User: The target is a bacterial tRNA nucleotidyltransferase, possibly a single domain of it: MLNLKKKYLNNFKVVREKIKDVEERDKIRNFQPPISGKYIMDYFGIKPCKEIGLIKERIKEAILNGDINNDAIQAKELMMIIGEGLGLKKYEK

The starting binder is a nanobody: DVQLVESGGGLVNPGGSLRLSCAASGRTSSIGMMGWFRQAPGKEREFVVAIYGDRILGDAVSLEGRFTISRDNAKNTVYLQINSLRPEDTAVYYCASQNGSRISLKTGPEYFAYWGQGTLVTVSS

The predicted pose of the binder on its target:
């Protein structure tokens, strides 16, 4: 079966879509901007601060190192993980 | 500088359950995602499941929901509850952790920086 194993319980489960195709992203042709600082601030309910830059830098490094794909879903998932490690919580309205 | 120590392995009958523990010590501020791999005799080490905060990585469908991970942050300990054990679950189970400075959503062993020495689970027959 596939080596892109969709083994993520709360976000990349196989039940959703099958691979193919398409247009898989490649880092040069389909590079997307990282998650914006505004999105990070809104998600965690915080004002501009060093944690936003740290999160953005770690997401960019993860894309360049192949630790995640360059796509918004994985970037958001990594943002949530890094933010929790920094003590941030999702903002609940 | 991070040590991971597994416990809870043993011999169990088919259909039984076990709870494995992995206690982390040392420089625990360097710990990122923690989880479990297993290696059956003659096979390559395979990813089972990992957790960070309330996020879980792993394919419960391929394990039919029999493996549940949890974490006690106060004790820096993760647990693997294994239910409905089958003989093909016999393996050495390894606790592993990513470095917190480099979190990956990939699950190969090369993405995990710290490893325990393993605990043997044997399911008879």
């Amino acid at each position: 079966m596939l080596n892109l194993k969709k083994k993520y319980l709360n976000n990349f489960k196989v039940v959703r879509e099958k691979i193919k195709d398409v247009e898989e992203r490649d880092k040069i042709r389909n590079f997307q901007p990282p998650i914006s600082g505004k999105y990070i601030m809104d998600y965690f309910g915080i004002k501009p601060c060093k944690e936003i830059g740290l999160i953005k830098e770690r997401i960019k490094e993860a894309i360049l190192n192949g630790d995640i794909n360059n796509d918004a879903i994985q970037a958001k998932e990594l943002m949530m993980i890094i933010g929790e490690g920094l003590g941030l919580k999702k903002y609940e309205k | 500088d991070v040590q991971l120590v597994e416990s809870g392995g043993g011999l169990v009958n088919p259909g039984g359950s076990l709870r494995l523990s992995c206690a982390a010590s040392g420089r625990t501020s360097s710990i990122g995602m923690m989880g479990w791999f297993r290696q059956a005799p003659g096979k390559e080490r395979e990813f089972v499941v990992a957790i960070y905060g309330d996020r879980i990585l792993g394919d419960a469908v391929s394990l039919e929901g029999r493996f549940t991970i949890s974490r006690d942050n106060a004790k820096n300990t993760v647990y693997l509850q294994i239910n409905s054990l089958r003989p093909e679950d016999t393996a050495v189970y390894y606790c592993a952790s990513q470095n917190g400075s480099r979190i990956s959503l990939k699950t190969g062993p090369e993405y995990f920086a710290y490893w325990g020495q393993g605990t043997l689970v044997t399911v008879s027959s």

Where does it sit on the target?

Model: Its CDR2 and CDR3 loops face the target's helical residues Arg58, Asn65, Gln74, Glu77, Leu78, Ile81 and Glu84, plus a loop from Gly66 to Asn69. The site mixes acidic side chains, exposed backbone and a hydrophobic patch. Numbering is sequential along each chain, not by an antibody scheme. All structures and binding effects here are computed, and none is measured.

User: What does G58H do in the binder's CDR2?

Model: Computed binding stays about level. Neither glycine nor histidine makes a steady contact with the target here, so the added ring seems to have little to offer. The starting sequence remains the best design so far.

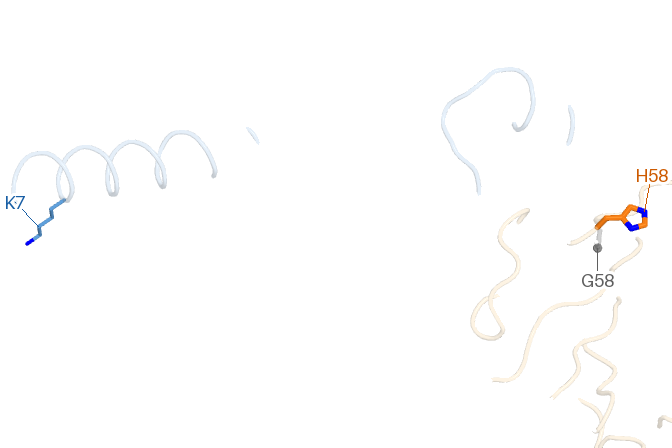
G58H near target Lys7, with the old side chain in gray, the new one in orange and target residues in blue. Each close-up shows one of several predicted models, with close polar atoms joined by dashes; the text goes by what most predictions agree on, which may be fewer bonds.

User: And I56Y, in the same loop?

Model: Computed binding goes down, so Ile56 stays. The isoleucine has no lasting contact with the target, and the tyrosine candidate cannot be placed reliably. The contacts do not explain the drop.

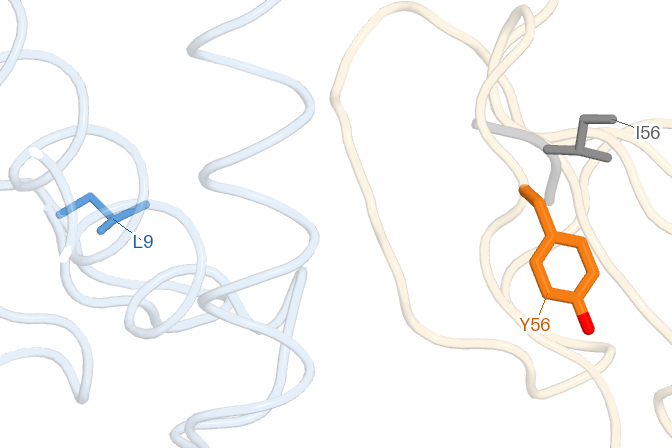
I56Y, shown with target Leu9.

User: What about S104G in CDR3?

Model: This lowers computed binding and is not kept. The binder's Ser104 lies against target Asp67 and hydrogen-bonds to its backbone. With glycine, the binding position becomes uncertain. Removing the hydroxyl and making the loop more flexible could both loosen its hold.

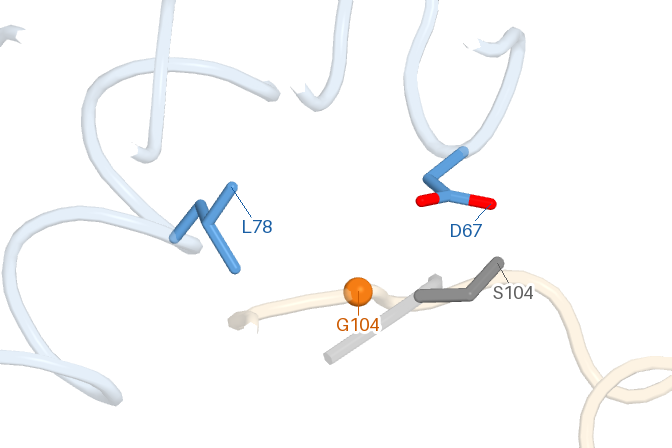
S104G overlaid on the earlier design's pose, with target Asp67 and Leu78.

User: How does I103R fare, next door?

Model: Computed binding falls sharply. The binder's Ile103 rests on target Leu78 and Ile81, whereas the arginine candidate finds no dependable pose. Burying a long, charged side chain among hydrophobic ones is costly, which probably accounts for the loss. Isoleucine stays.

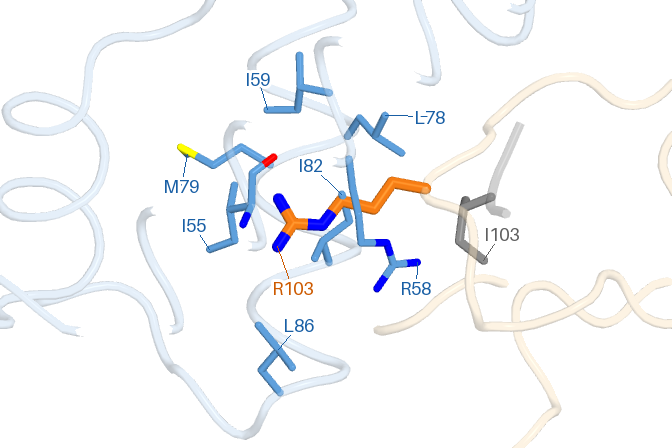
I103R overlaid on the earlier design's pose, with target residues including Ile55, Arg58, Ile59, Leu78 and Ile82.

User: What happens with R102M?

Model: There is a large drop in computed binding, and the change is discarded. The binder's Arg102 lies along target Asp67 and forms a salt bridge with it. Methionine is also long and flexible but has no charge, and its candidate cannot be positioned with confidence. That points to the charged tip as the useful part.

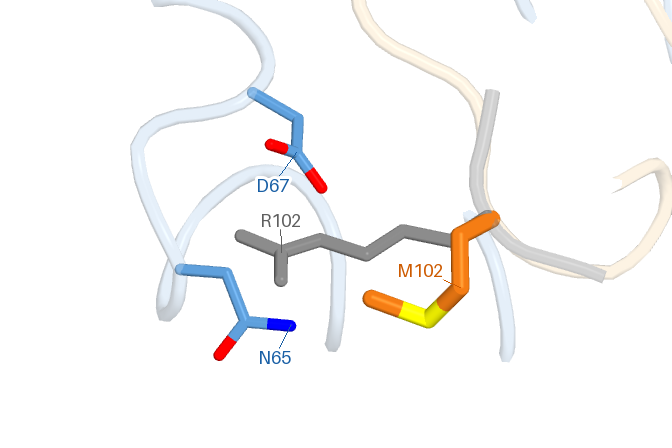
R102M overlaid on the earlier design's pose, beside target Asn65 and Asp67.

User: What about R55H and G58K together, both in CDR2?

Model: Computed binding goes up greatly, making this candidate the best design so far, with both changes carried forward. The binder's Arg55 has a salt bridge to target Glu77 and touches Met80 and Ile81. His55 gives up the bridge and the Met80 contact, and sits against Glu77 and Ile81. The binder's Lys58, like the glycine it replaces, has no steady partner.

A compact ring may fit this helix surface better, or the lysine may help through long-range attraction to an acidic site. The contacts do not settle it, and neither change can be credited alone.

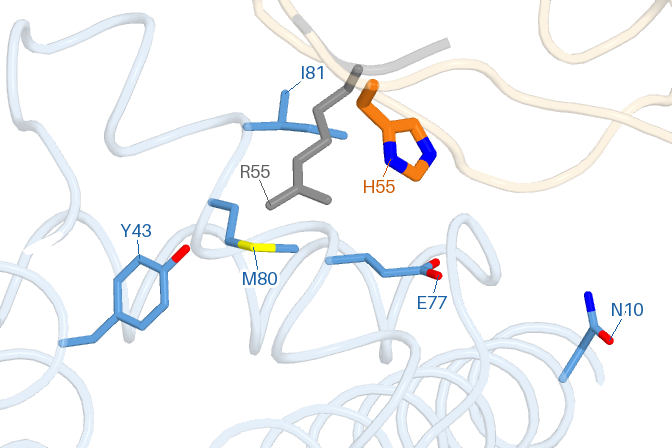
R55H, with target residues including Glu77, Met80 and Ile81.

User: And the CDR3 pair G100Q and L105Y?

Model: Together they send computed binding far down, and neither is kept. The binder's Gly100 hydrogen-bonds through its backbone to target Arg58. Its Leu105 makes a backbone-to-backbone hydrogen bond with target Asp67 and nestles against Ile68, Gln74 and Glu77. No trustworthy pose emerges for the candidate. Glutamine might strain the loop or tyrosine might crowd the leucine's niche, but the effects cannot be separated.

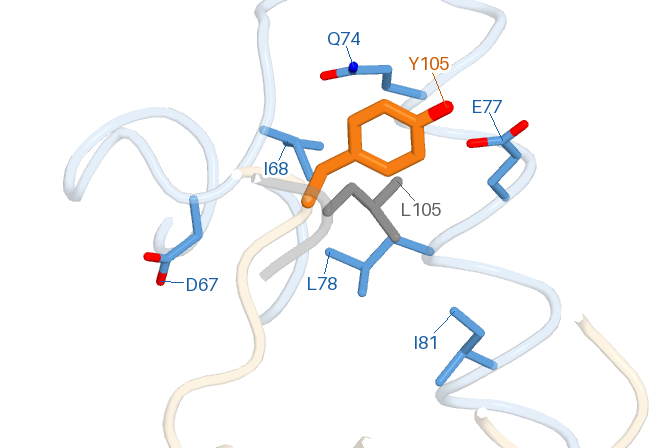
L105Y overlaid on the earlier design's pose, with target residues including Asp67, Ile68, Gln74 and Glu77.

User: What does R102E do?

Model: It brings computed binding down steeply, so Arg102 remains. Glutamate cannot reproduce the salt bridge to target Asp67, and the candidate's placement is unclear. Like charges may repel here, though the drop with neutral methionine suggests that losing arginine is costly in itself.

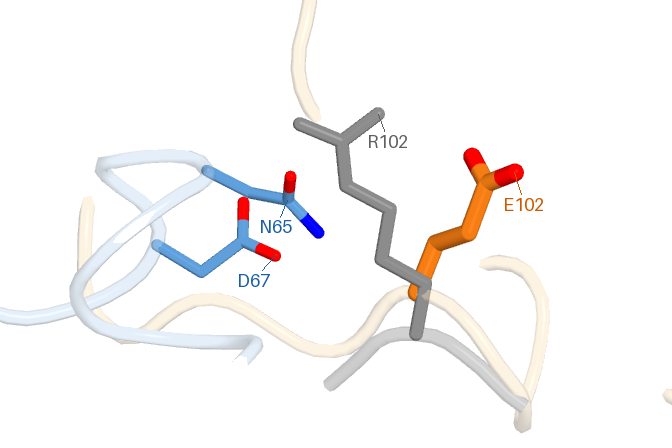
R102E overlaid on the earlier design's pose, next to target Asn65 and Asp67.

User: How about Y52N in CDR2?

Model: Computed binding rises, and Asn52 joins the best design so far. Tyrosine and asparagine both touch target Ile81, so the contact apparently needs no aromatic ring. The smaller side chain may let the loop settle more easily, but no new interaction explains the gain.

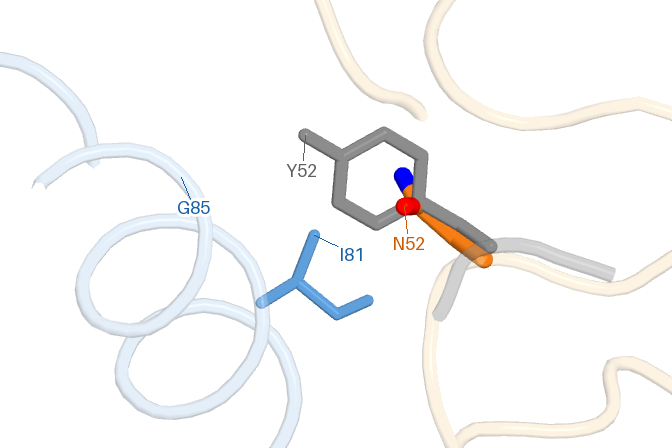
Y52N, with target Ile81 and Gly85.

User: And Y111K in CDR3?

Model: With this change computed binding goes up, and the candidate becomes the best design so far. The binder's Tyr111 only grazes target Gly66 and Asp67. Lys111 hydrogen-bonds to the backbone of Gly66 and forms a salt bridge with Asp67. A positive amine on a flexible chain suits both a backbone carbonyl and a carboxylate, which likely explains the improvement.

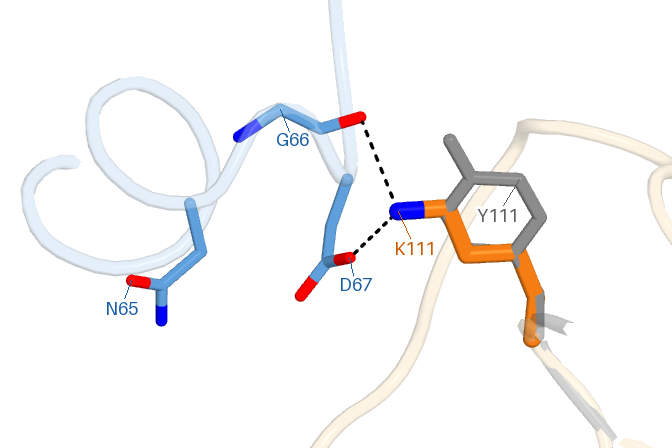
Y111K, beside target Asn65, Gly66 and Asp67.

User: What if H55W is combined with K111Y?

Model: Computed binding drops a long way, and both changes are set aside. The binder's Trp55 touches target Glu77 and Ile81, as histidine does. Tyr111 again just skims Gly66 and Asp67, without the lysine's hydrogen bond or salt bridge. The binder's Leu105 also loses contact with target Glu77. Undoing the lysine gain probably accounts for some of the fall. Tryptophan's bulk may add to it, but its effect is not isolated.

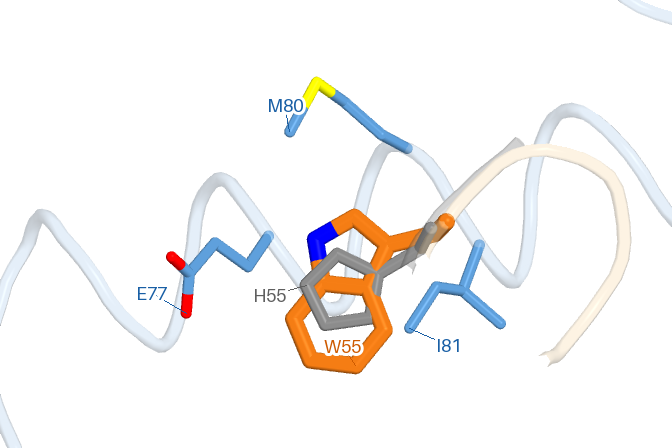
H55W, with target Glu77, Met80 and Ile81.

User: What about K111N?

Model: Computed binding goes down, so Lys111 stays. Asparagine only brushes target Asp67, and both the salt bridge and the hydrogen bond to Gly66 disappear. Taken with tyrosine, this suggests that polarity is not enough, and that the position benefits from positive charge with sufficient reach.

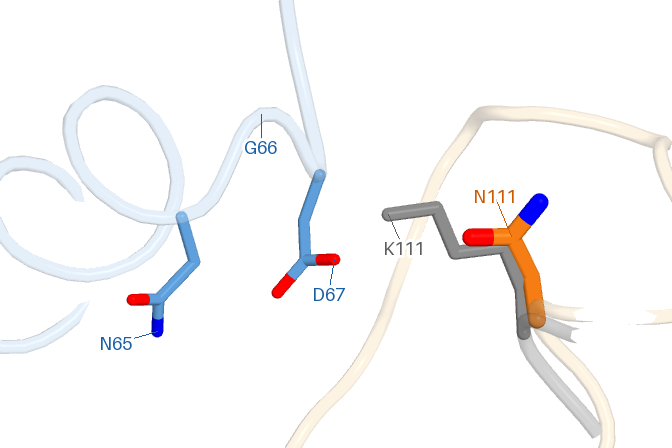
K111N, near target Asn65, Gly66 and Asp67.

User: How do R102Y and K106R do together in CDR3?

Model: The result is much lower computed binding, and neither is carried forward. In the best design so far, the binder's Arg102 touches target Asn65 and Asp67 and forms its salt bridge. Tyr102 loses all of that and makes only slight contact with target Arg58.

The binder's Lys106 lies against target Asp67 and Ile68 and hydrogen-bonds to Asn69. Arg106 keeps those interactions and also meets Gly66, hydrogen-bonding to its backbone. The binder's Ser104 gains a hydrogen bond to Asp67 as well. These additions evidently do not make up for what the pair costs.

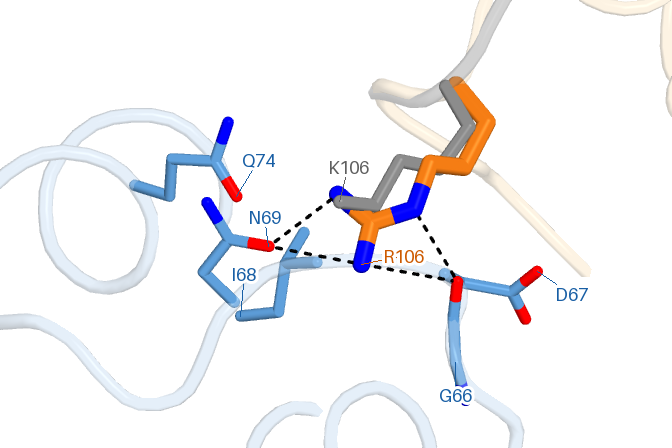
K106R, with target Gly66, Asp67, Ile68, Asn69 and Gln74.

User: What does N99E do in CDR3?

Model: Computed binding is essentially unchanged, and the best design so far keeps Asn99. Neither side chain holds a contact with the target, which may be why a negative charge is tolerated here.

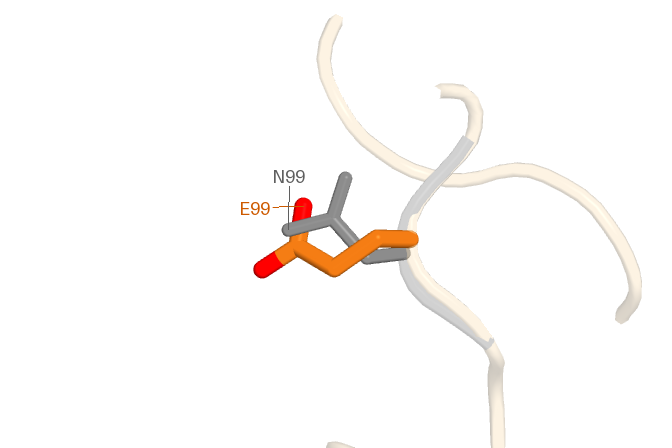
N99E with the old binder overlaid on the new pose and no target residue near enough to draw.

User: And R102Y by itself?

Model: Down goes computed binding, and Arg102 is retained. Tyrosine again trades the salt bridge and the contacts with target Asn65 and Asp67 for a glancing touch on target Arg58. The binder's Ser104 again gains its hydrogen bond to Asp67, so that bond does not require K106R. The loss is smaller than for the pair, which suggests that Arg106 adds a cost alongside Tyr102 despite its extra contacts.

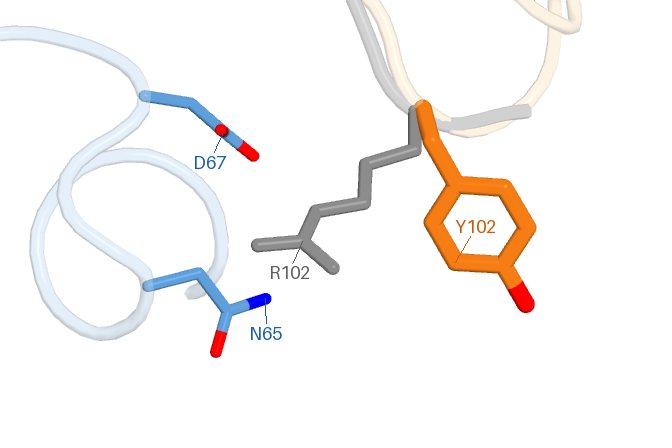
R102Y, beside target Asn65 and Asp67.

User: What about M33I in CDR1?

Model: Computed binding declines, and Met33 stays. The methionine just reaches target Ile81, while isoleucine has no steady target contact. So faint a contact is a thin explanation, and the branched side chain might also disturb the neighboring binder loops.

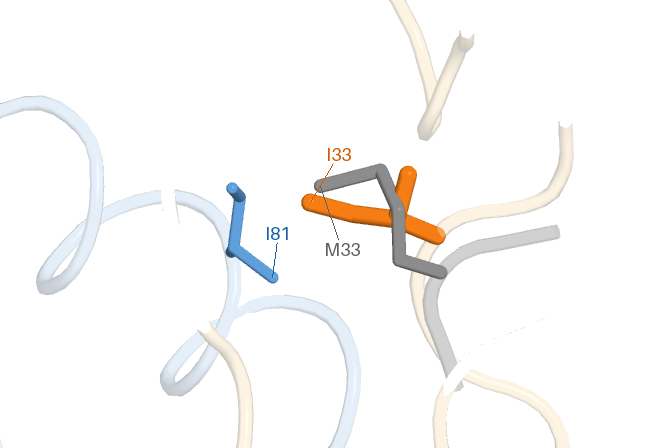
M33I, shown with target Ile81.

User: Which design comes out best overall?

Model: The one carrying Y52N, R55H, G58K and Y111K. Its computed binding is far above that of the start, and its interface is predicted with confidence.

Its sequence is: DVQLVESGGGLVNPGGSLRLSCAASGRTSSIGMMGWFRQAPGKEREFVVAINGDHILKDAVSLEGRFTISRDNAKNTVYLQINSLRPEDTAVYYCASQNGSRISLKTGPEKFAYWGQGTLVTVSS

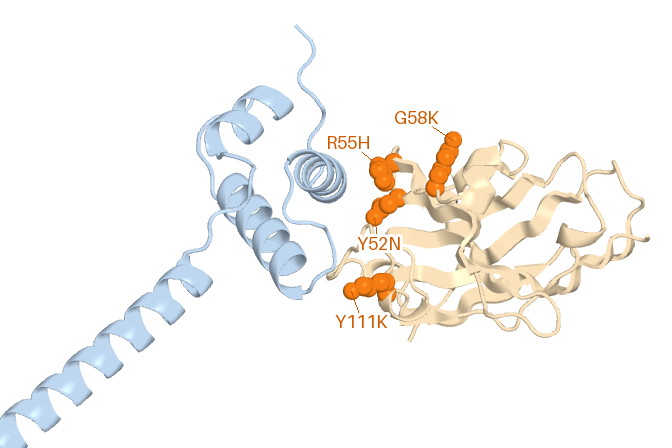
The whole final complex, with the target in pale blue, the binder in pale orange and side chains that differ from the start as orange spheres.

User: So what does this target want from a binder?

Model: The predictions favor a CDR3 that grips the target loop around Asp67. That means long, positive side chains, arginine at binder position 102 and lysine at 111, for the salt bridges. The binder's Ser104 and Leu105 hydrogen-bond to the backbone of Asp67, while its Lys106 reaches target Asn69. Binder position 103 suits a hydrophobic side chain against target Leu78 and Ile81, and the backbone of binder Gly100 engages target Arg58.

In CDR2, the predictions favor modestly sized side chains against target Ile81: Asn52, and His55 as tested together with Lys58. The binder's Asp54 makes a backbone hydrogen bond to target Glu84, although their like charges sit close together.

They argue against neutral or acidic replacements at binder position 102, neutral ones at 111, arginine at 103 and glycine at 104. Enlarging positions 100 and 105 together is also disfavored, as are I56Y and M33I, so even residues with little target contact are not always free to change.